Biochemist: The target is a DUF2867 domain-containing protein from Bacteroidales: MIVTQKKNVPQKALVNKYLPVNYTDIFECTIKNASRITADNIQVAFWTVNPKWLENLFRIRNTLVKPFGLKGDENRNTEEIERCIREGGNYGLMSVPDKSENETVLYLSDKHLSAHLSVYIEYEANKQIISVITLVKFHNWLGYTYFYAICPFHHIVVRKMLKHAVKTCIRKDIK

The starting minibinder has 63 residues: SPRAFLEALAIFSYAAYRILREDAREDGDEEDEEELEEAYDSSYDFLGRLLDEVDEEEEEPDQ

Here is the predicted structure of the unmutated complex.
């Protein structure tokens, strides 16, 4: 499975209403599959299936930067995260400001930076084009500095997690 | 302080590099390893530039 980076947010995506922002990226993959995958399912897999390396990254991040006011999720409850994503509402720093039949928009914010993370799916005759769209606003120097220090790693993490989330959601290919 | 924050980010950036590199090696993904080296170099250069700026501001007697 190949994940590619794109330059432009899909024109029909709900997440466009939050533009302009300070930083944008889009990662896309295409699957040719009879089973339909929903944007909610991708978001749930993205946020509730945590490989060891991701847990280690979050632990180190929270230890090092939390004293400076960059908030993290110390008490993750995957059932509450899934409920938040599917039903809307709030859990910790996460909320769901928008949904459609082919897009789920998550919002995460603290006083230093905020981000919209959207999953947008285009359904075509025999393929599904899945896009992960990240929009970031910086509220101060600390948010700017944090994001650009970690930005190159963010590209790698998102690609790894999109591949993992898609594989999790493909029913016929999972034994 | 700004310096303490930048130093914390440098430590995190190196830890992130090491953690992700180990995972890429377990998966046999050579392209991810090369990309991770580039990512760390980019983060290192960015933070280094900001640390130099903070050091220059702390040494100037104005303000």
């Amino acid at each position: 499975m190949i994940v590619t980076q794109k330059k432009n947010v899909p024109q029909k995506a709900l997440v466009n209403k939050y533009l302009p922002v300070n930083y944008t990226d889009i990662f896309e993959c295409t699957i040719k599959n009879a089973s339909r995958i929903t944007a909610d399912n991708i978001q749930v897999a993205f946020w509730t299936v945590n490989p060891k390396w991701l847990e280690n990254l979050f632990r180190i991040r929270n230890t090092l930067v939390k004293p400076f006011g960059l908030k993290g999720d110390e008490n993750r409850n995957t059932e509450e995260i899934e409920r938040c994503i599917r039903e809307g509402g709030n859990y910790g720093l996460m909320s769901v400001p928008d949904k459609s039949e082919n897009e789920t928009v998550l919002y995460l914010s603290d006083k230093h930076l905020s981000a919209h993370l959207s999953v947008y799916i285009e359904y075509e005759a025999n393929k599904q084009i899945i896009s992960v769209i990240t929009l970031v606003k910086f509220h101060n120097w600390l948010g700017y500095t944090y994001f650009y220090a970690i930005c190159p790693f963010h590209h790698i993490v998102v690609r790894k997690m999109l591949k993992h989330a898609v594989k999790t959601c493909i029913r016929k290919d999972i034994k | 302080s700004p310096r303490a924050f930048l130093e914390a980010l440098a430590i995190f950036s190196y830890a992130a590099y090491r953690i992700l590199r180990e995972d890429a090696r377990e998966d046999g993904d050579e392209e991810d390893e090369e990309e991770l080296e580039e990512a760390y170099d980019s983060s290192y250069d960015f933070l280094g530039r900001l640390l130099d700026e903070v050091d220059e501001e702390e040494e100037e007697p104005d303000q």

Where do they meet?

Structural biologist: Every structure and binding effect here is computed, with no experimental measurement behind it. Two binder helices cover a mostly helical, hydrophobic target surface, running from Phe68 and Trp141 past Ala149 to Trp53 and Phe153, with Arg159 and Lys160 at its edge.

Biochemist: With that binder as the parent sequence, what comes of mutating phenylalanine 5 to isoleucine, alanine 16 to lysine and aspartate 27 to asparagine?

Structural biologist: The variant comes out far behind in the prediction, with no reliable placement. In the parent, Phe5 nestles among six target residues, Ala16 meets target Phe153, and Asp27 grazes target Lys160. Losing the ring or burying a charge could be responsible.

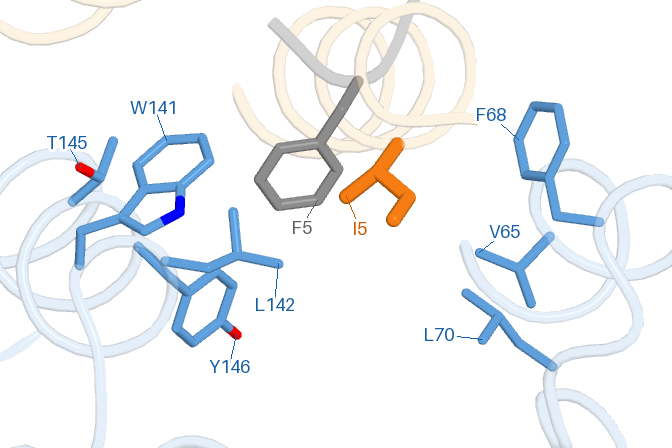
Phenylalanine 5 to isoleucine near target Phe68, Trp141 and Tyr146, with the old side chain gray, the new orange and target residues blue. In every panel, a dashed line is a polar contact in that particular model; only those that persist from model to model count as bonds in the text.

Biochemist: And alanine 8 to methionine, leucine 9 to valine and alanine 15 to methionine?

Structural biologist: The modelled interaction gets weaker. Met8 adds target Val65 and Phe68 to its Leu64 contact, and Met15 stays on target Ile60. But Val9 hardly reaches the target's Thr145, Tyr146 and Ala149 patch that leucine covers, which may outweigh those gains.

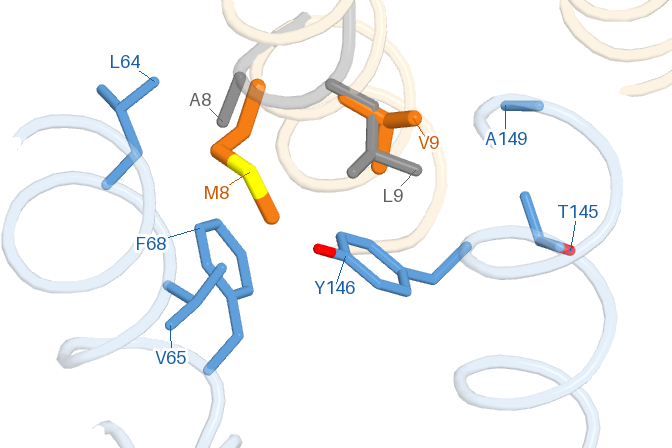
Leucine 9 to valine and alanine 8 to methionine, near target Leu64, Phe68 and Tyr146.

Biochemist: What about isoleucine 11 to valine, aspartate 32 to proline and serine 43 to glutamate?

Structural biologist: The modelled interface deteriorates sharply. Val11 keeps target Leu64, but Pro32 loses the salt bridge to target Arg159. Glu43 gives up serine's hydrogen bond to the target's Ala149 backbone and lies against Ala149, Pro152 and Phe153, probably poor surroundings for a charge.

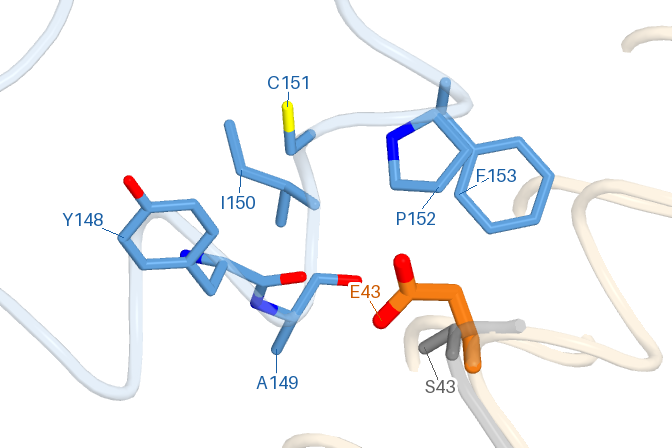
Serine 43 to glutamate beside target Ala149, Pro152 and Phe153.

Biochemist: Leucine 6 to lysine, serine 13 to asparagine and aspartate 23 to methionine?

Structural biologist: That falls far behind in the prediction. Lys6 leaves target Trp141, and Met23 touches target Trp53 and Lys160 without aspartate's salt bridge. New bonds from Asn13 to the target's Ala149 backbone and from Asp32 to target Lys160 apparently cannot compensate.

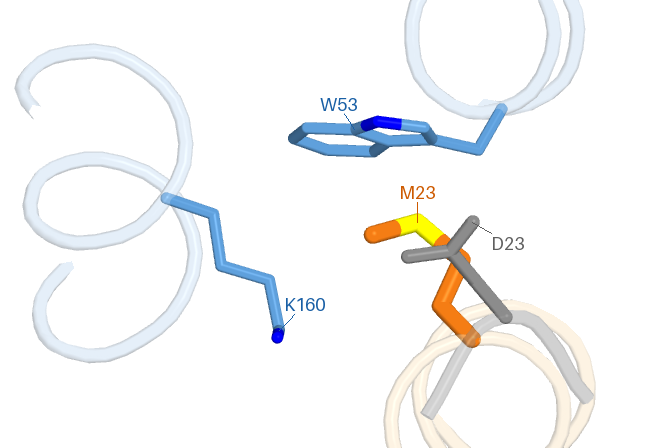
Aspartate 23 to methionine beside target Trp53 and Lys160.

Biochemist: How about leucine 6 to valine, tyrosine 44 to serine and aspartate 55 to isoleucine?

Structural biologist: The prediction is essentially level, so the parent sequence stays. Valine preserves the hydrophobic contact with target Trp141, and the other two positions, on the second helix, make no lasting target contact before or after.

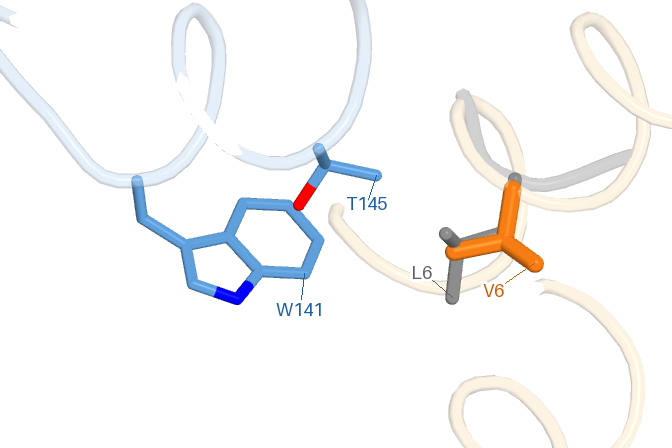
Leucine 6 to valine near target Trp141 and Thr145.

Biochemist: Phenylalanine 5 to arginine, glutamate 35 to lysine and phenylalanine 46 to valine?

Structural biologist: The modelled interface deteriorates severely, leaving the binder's position uncertain. Two broadly packed rings disappear, including Phe46 from target Tyr144, Thr145, Tyr148 and Ala149. The charge paired with target Arg159 also reverses, so any of the three could contribute.

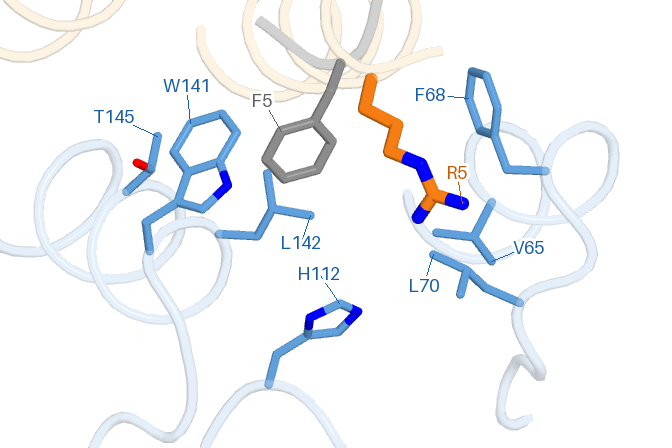
Phenylalanine 5 to arginine among target Phe68, Leu70 and Trp141.

Biochemist: What happens with serine 13 to tryptophan, leucine 20 to tryptophan and aspartate 32 to threonine?

Structural biologist: It comes out far behind, without a dependable predicted arrangement. The parent's Leu20 fits among target Trp53, Leu57, Phe153, Val157 and Lys160, where tryptophan may be too large. Trp13 might crowd target Phe153 too, and threonine lacks the charge for a salt bridge.

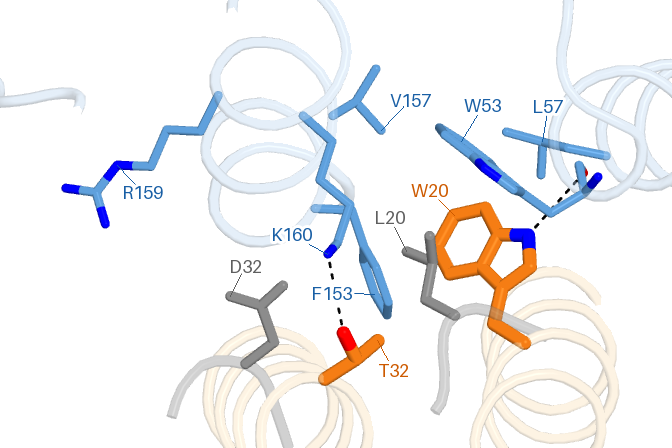
Leucine 20 to tryptophan and aspartate 32 to threonine, near target Trp53, Phe153 and Arg159.

Biochemist: Leucine 9 to phenylalanine, alanine 16 to tyrosine and alanine 39 to methionine?

Structural biologist: The modelled interaction gets much weaker, and no trustworthy complex emerges. Both alanines sit against target Phe153 in the parent, one from each helix. All three replacements are larger, so crowding is plausible.

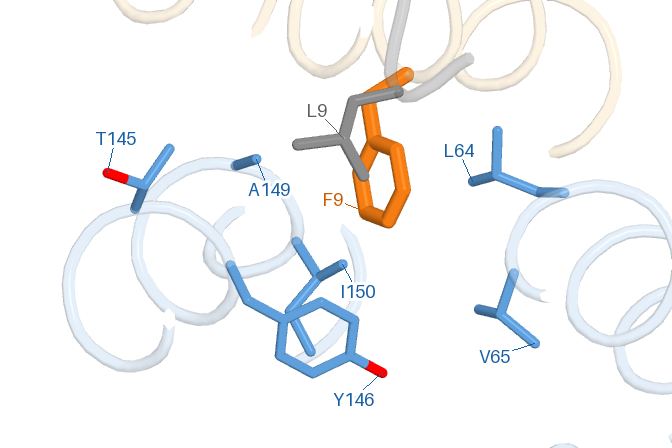
Leucine 9 to phenylalanine near target Thr145, Tyr146 and Ala149.

Biochemist: Suppose leucine 9 to phenylalanine comes with leucine 36 to proline and alanine 39 to lysine?

Structural biologist: Again the prediction puts it far behind and cannot place it reliably. Proline may distort the second helix where Leu36 meets target Phe153 and Ile156, while lysine would bring bulk and charge toward target Pro152.

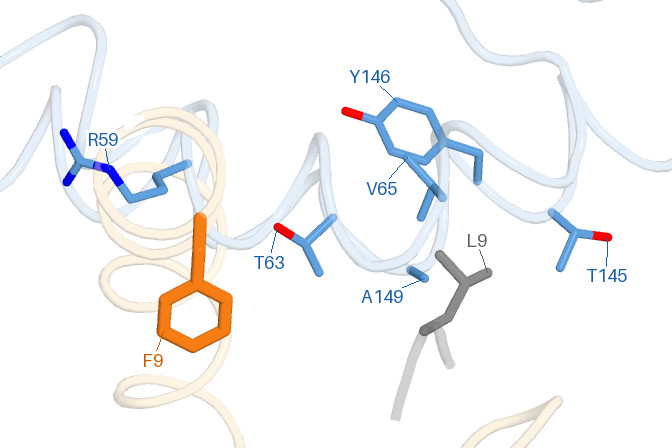
Leucine 9 to phenylalanine, superimposed on the parent's pose, near target Thr145, Tyr146 and Ala149.

Biochemist: And aspartate 23 to methionine, leucine 36 to tryptophan and alanine 39 to methionine?

Structural biologist: The modelled interface deteriorates greatly, with no convincing docking. Met23 cannot form the salt bridge to target Lys160, and larger residues at binder positions 36 and 39 may overfill the space around target Phe153.

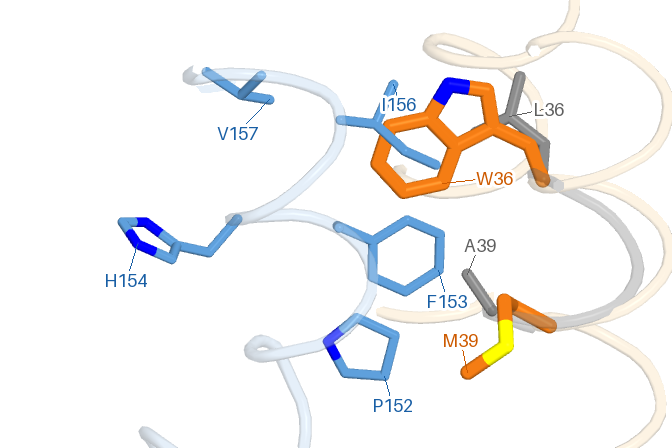
Leucine 36 to tryptophan and alanine 39 to methionine, superimposed on the parent's pose, near target Pro152, Phe153 and Ile156.

Biochemist: Alanine 16 to serine, aspartate 23 to valine and leucine 36 to valine?

Structural biologist: This variant comes out ahead in the prediction and becomes the parent sequence. Ser16 stays against target Phe153, while Val36 releases that ring and keeps target Ile156. Val23 retains target Trp53 but loses its salt bridge; target Lys160 pairs with binder Asp27 and Asp32 instead. Binder Ser43 also gains contact with target Phe153. Compact side chains may let the helices settle better, though no single mutation can take the credit.

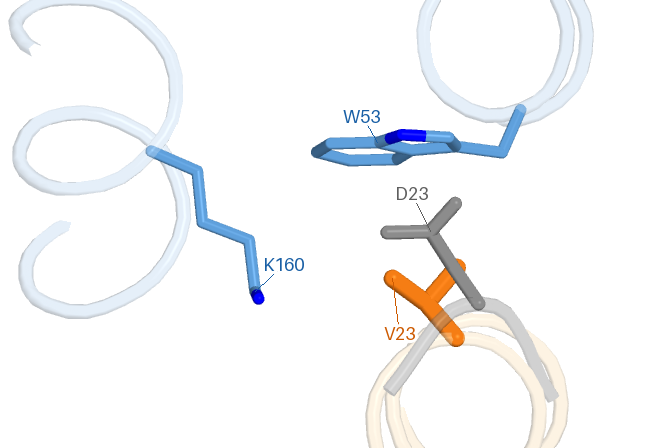
Aspartate 23 to valine beside target Trp53 and Lys160.

Biochemist: From there, leucine 9 to phenylalanine, isoleucine 19 to valine and phenylalanine 46 to leucine?

Structural biologist: The modelled interaction becomes far weaker. Val19 keeps target Trp53 and Leu57, but Phe9 retains only target Tyr146, and Leu46 only target Tyr148. Binder Phe5 also loses target Trp141, Thr145 and Tyr146, suggesting that this end of the interface is pried apart.

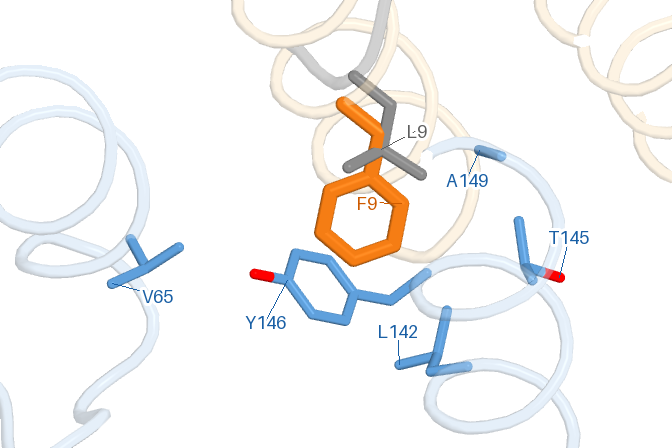
Leucine 9 to phenylalanine near target Leu142, Thr145 and Tyr146.

Biochemist: What about phenylalanine 12 to leucine, aspartate 32 to glutamate and glutamate 34 to alanine?

Structural biologist: The modelled interface improves, making this the parent sequence. Leu12 keeps target Arg61, Leu64 and Ile150 while dropping Leu57 and Ile60. Glu32 bridges to target Lys160 but no longer Arg159, and position 34 has no persistent target contact either way. Alanine may stabilize the helix, but the contacts don't explain the gain.

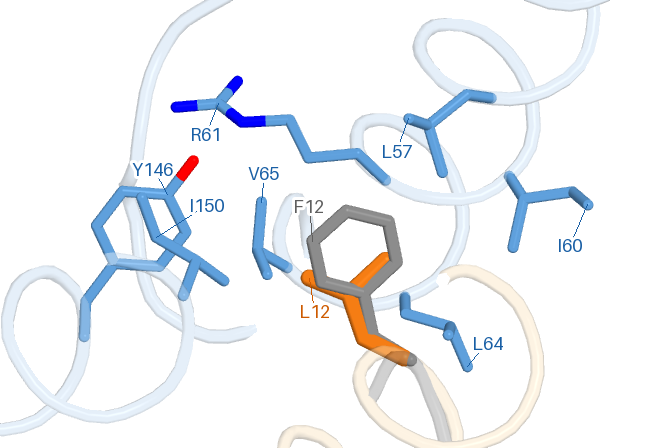
Phenylalanine 12 to leucine among target Ile60, Arg61, Leu64 and Ile150.

Biochemist: Alanine 4 to glycine, isoleucine 19 to lysine and phenylalanine 46 to tyrosine?

Structural biologist: That comes out behind in the prediction. Gly4 nearly loses target Phe68, Tyr46 loses target Tyr144, and binder Leu50 leaves target Thr145. Lys19 still meets target Trp53 and Leu57, but its charge may suit them less than isoleucine does.

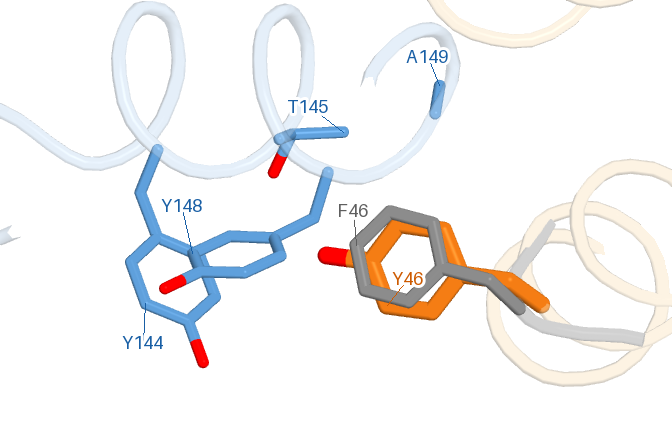
Phenylalanine 46 to tyrosine beside target Tyr144, Thr145 and Tyr148.

Biochemist: Phenylalanine 5 to serine, leucine 6 to isoleucine and leucine 47 to alanine?

Structural biologist: The modelled interaction weakens greatly. Of the ring's target partners, Ser5 keeps only Phe68, probably leaving a hydrophobic pocket unfilled. Ile6 holds on to target Trp141, while Ala47 falls short of target Ala149.

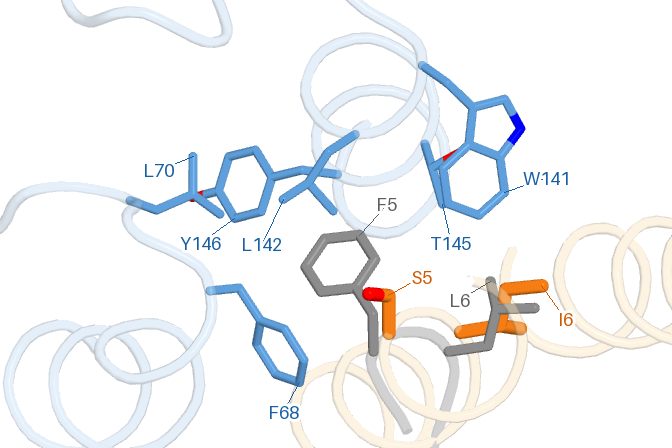
Phenylalanine 5 to serine and leucine 6 to isoleucine, near target Phe68, Trp141 and Tyr146.

Biochemist: And leucine 20 to lysine, glutamate 35 to valine and tyrosine 40 to lysine?

Structural biologist: The variant lands far behind in the prediction, with no credible bound position. Lysines replace two residues resting on target Phe153, and the acid paired with target Arg159 disappears. Positive charge probably suits neither this greasy patch nor its basic edge.

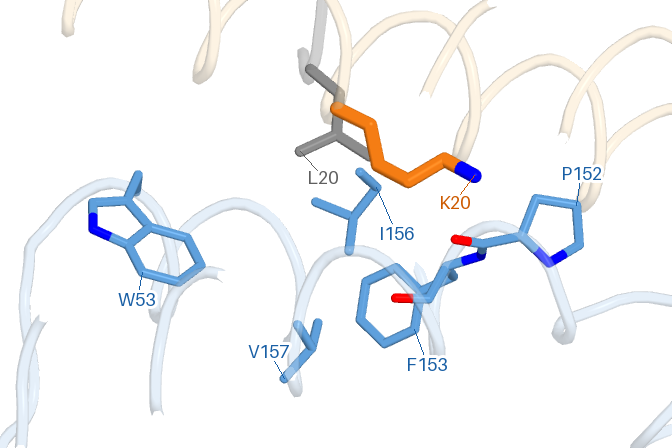
Leucine 20 to lysine among target Trp53, Phe153, Ile156 and Val157.

Biochemist: Which design is best overall?

Structural biologist: The one carrying Leu12, Ser16, Val23, Glu32, Ala34 and Val36. It comes out ahead of the start, with a confidently predicted interface: SPRAFLEALAILSYASYRILREVAREDGDEEEEAEVEEAYDSSYDFLGRLLDEVDEEEEEPDQ

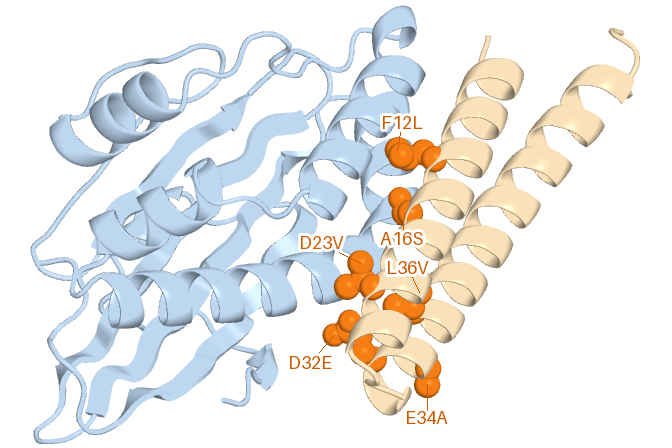
The final complex, with the target pale blue, the binder pale orange and side chains that differ from the start as orange spheres.

Biochemist: So what does this target want from a binder?

Structural biologist: The mutations come in groups, so individual preferences are inferences. The predictions favor aromatic binder anchors at Phe5, between target Phe68 and Trp141, and at Phe46, against target Tyr144 and Tyr148. They favor aliphatic side chains along the first helix at Leu9, Leu12, Ile19 and Leu20, with compact valines at 23 and 36.

Around target Phe153, they favor small residues at binder positions 16, 39 and 43, with Ser43 hydrogen bonding to the target backbone. Acids at binder positions 27, 32 and 35 complement target Arg159 and Lys160. They disfavor shrinking the anchors, enlarging Leu9, adding bulk or charge around target Phe153, and putting proline into the second helix.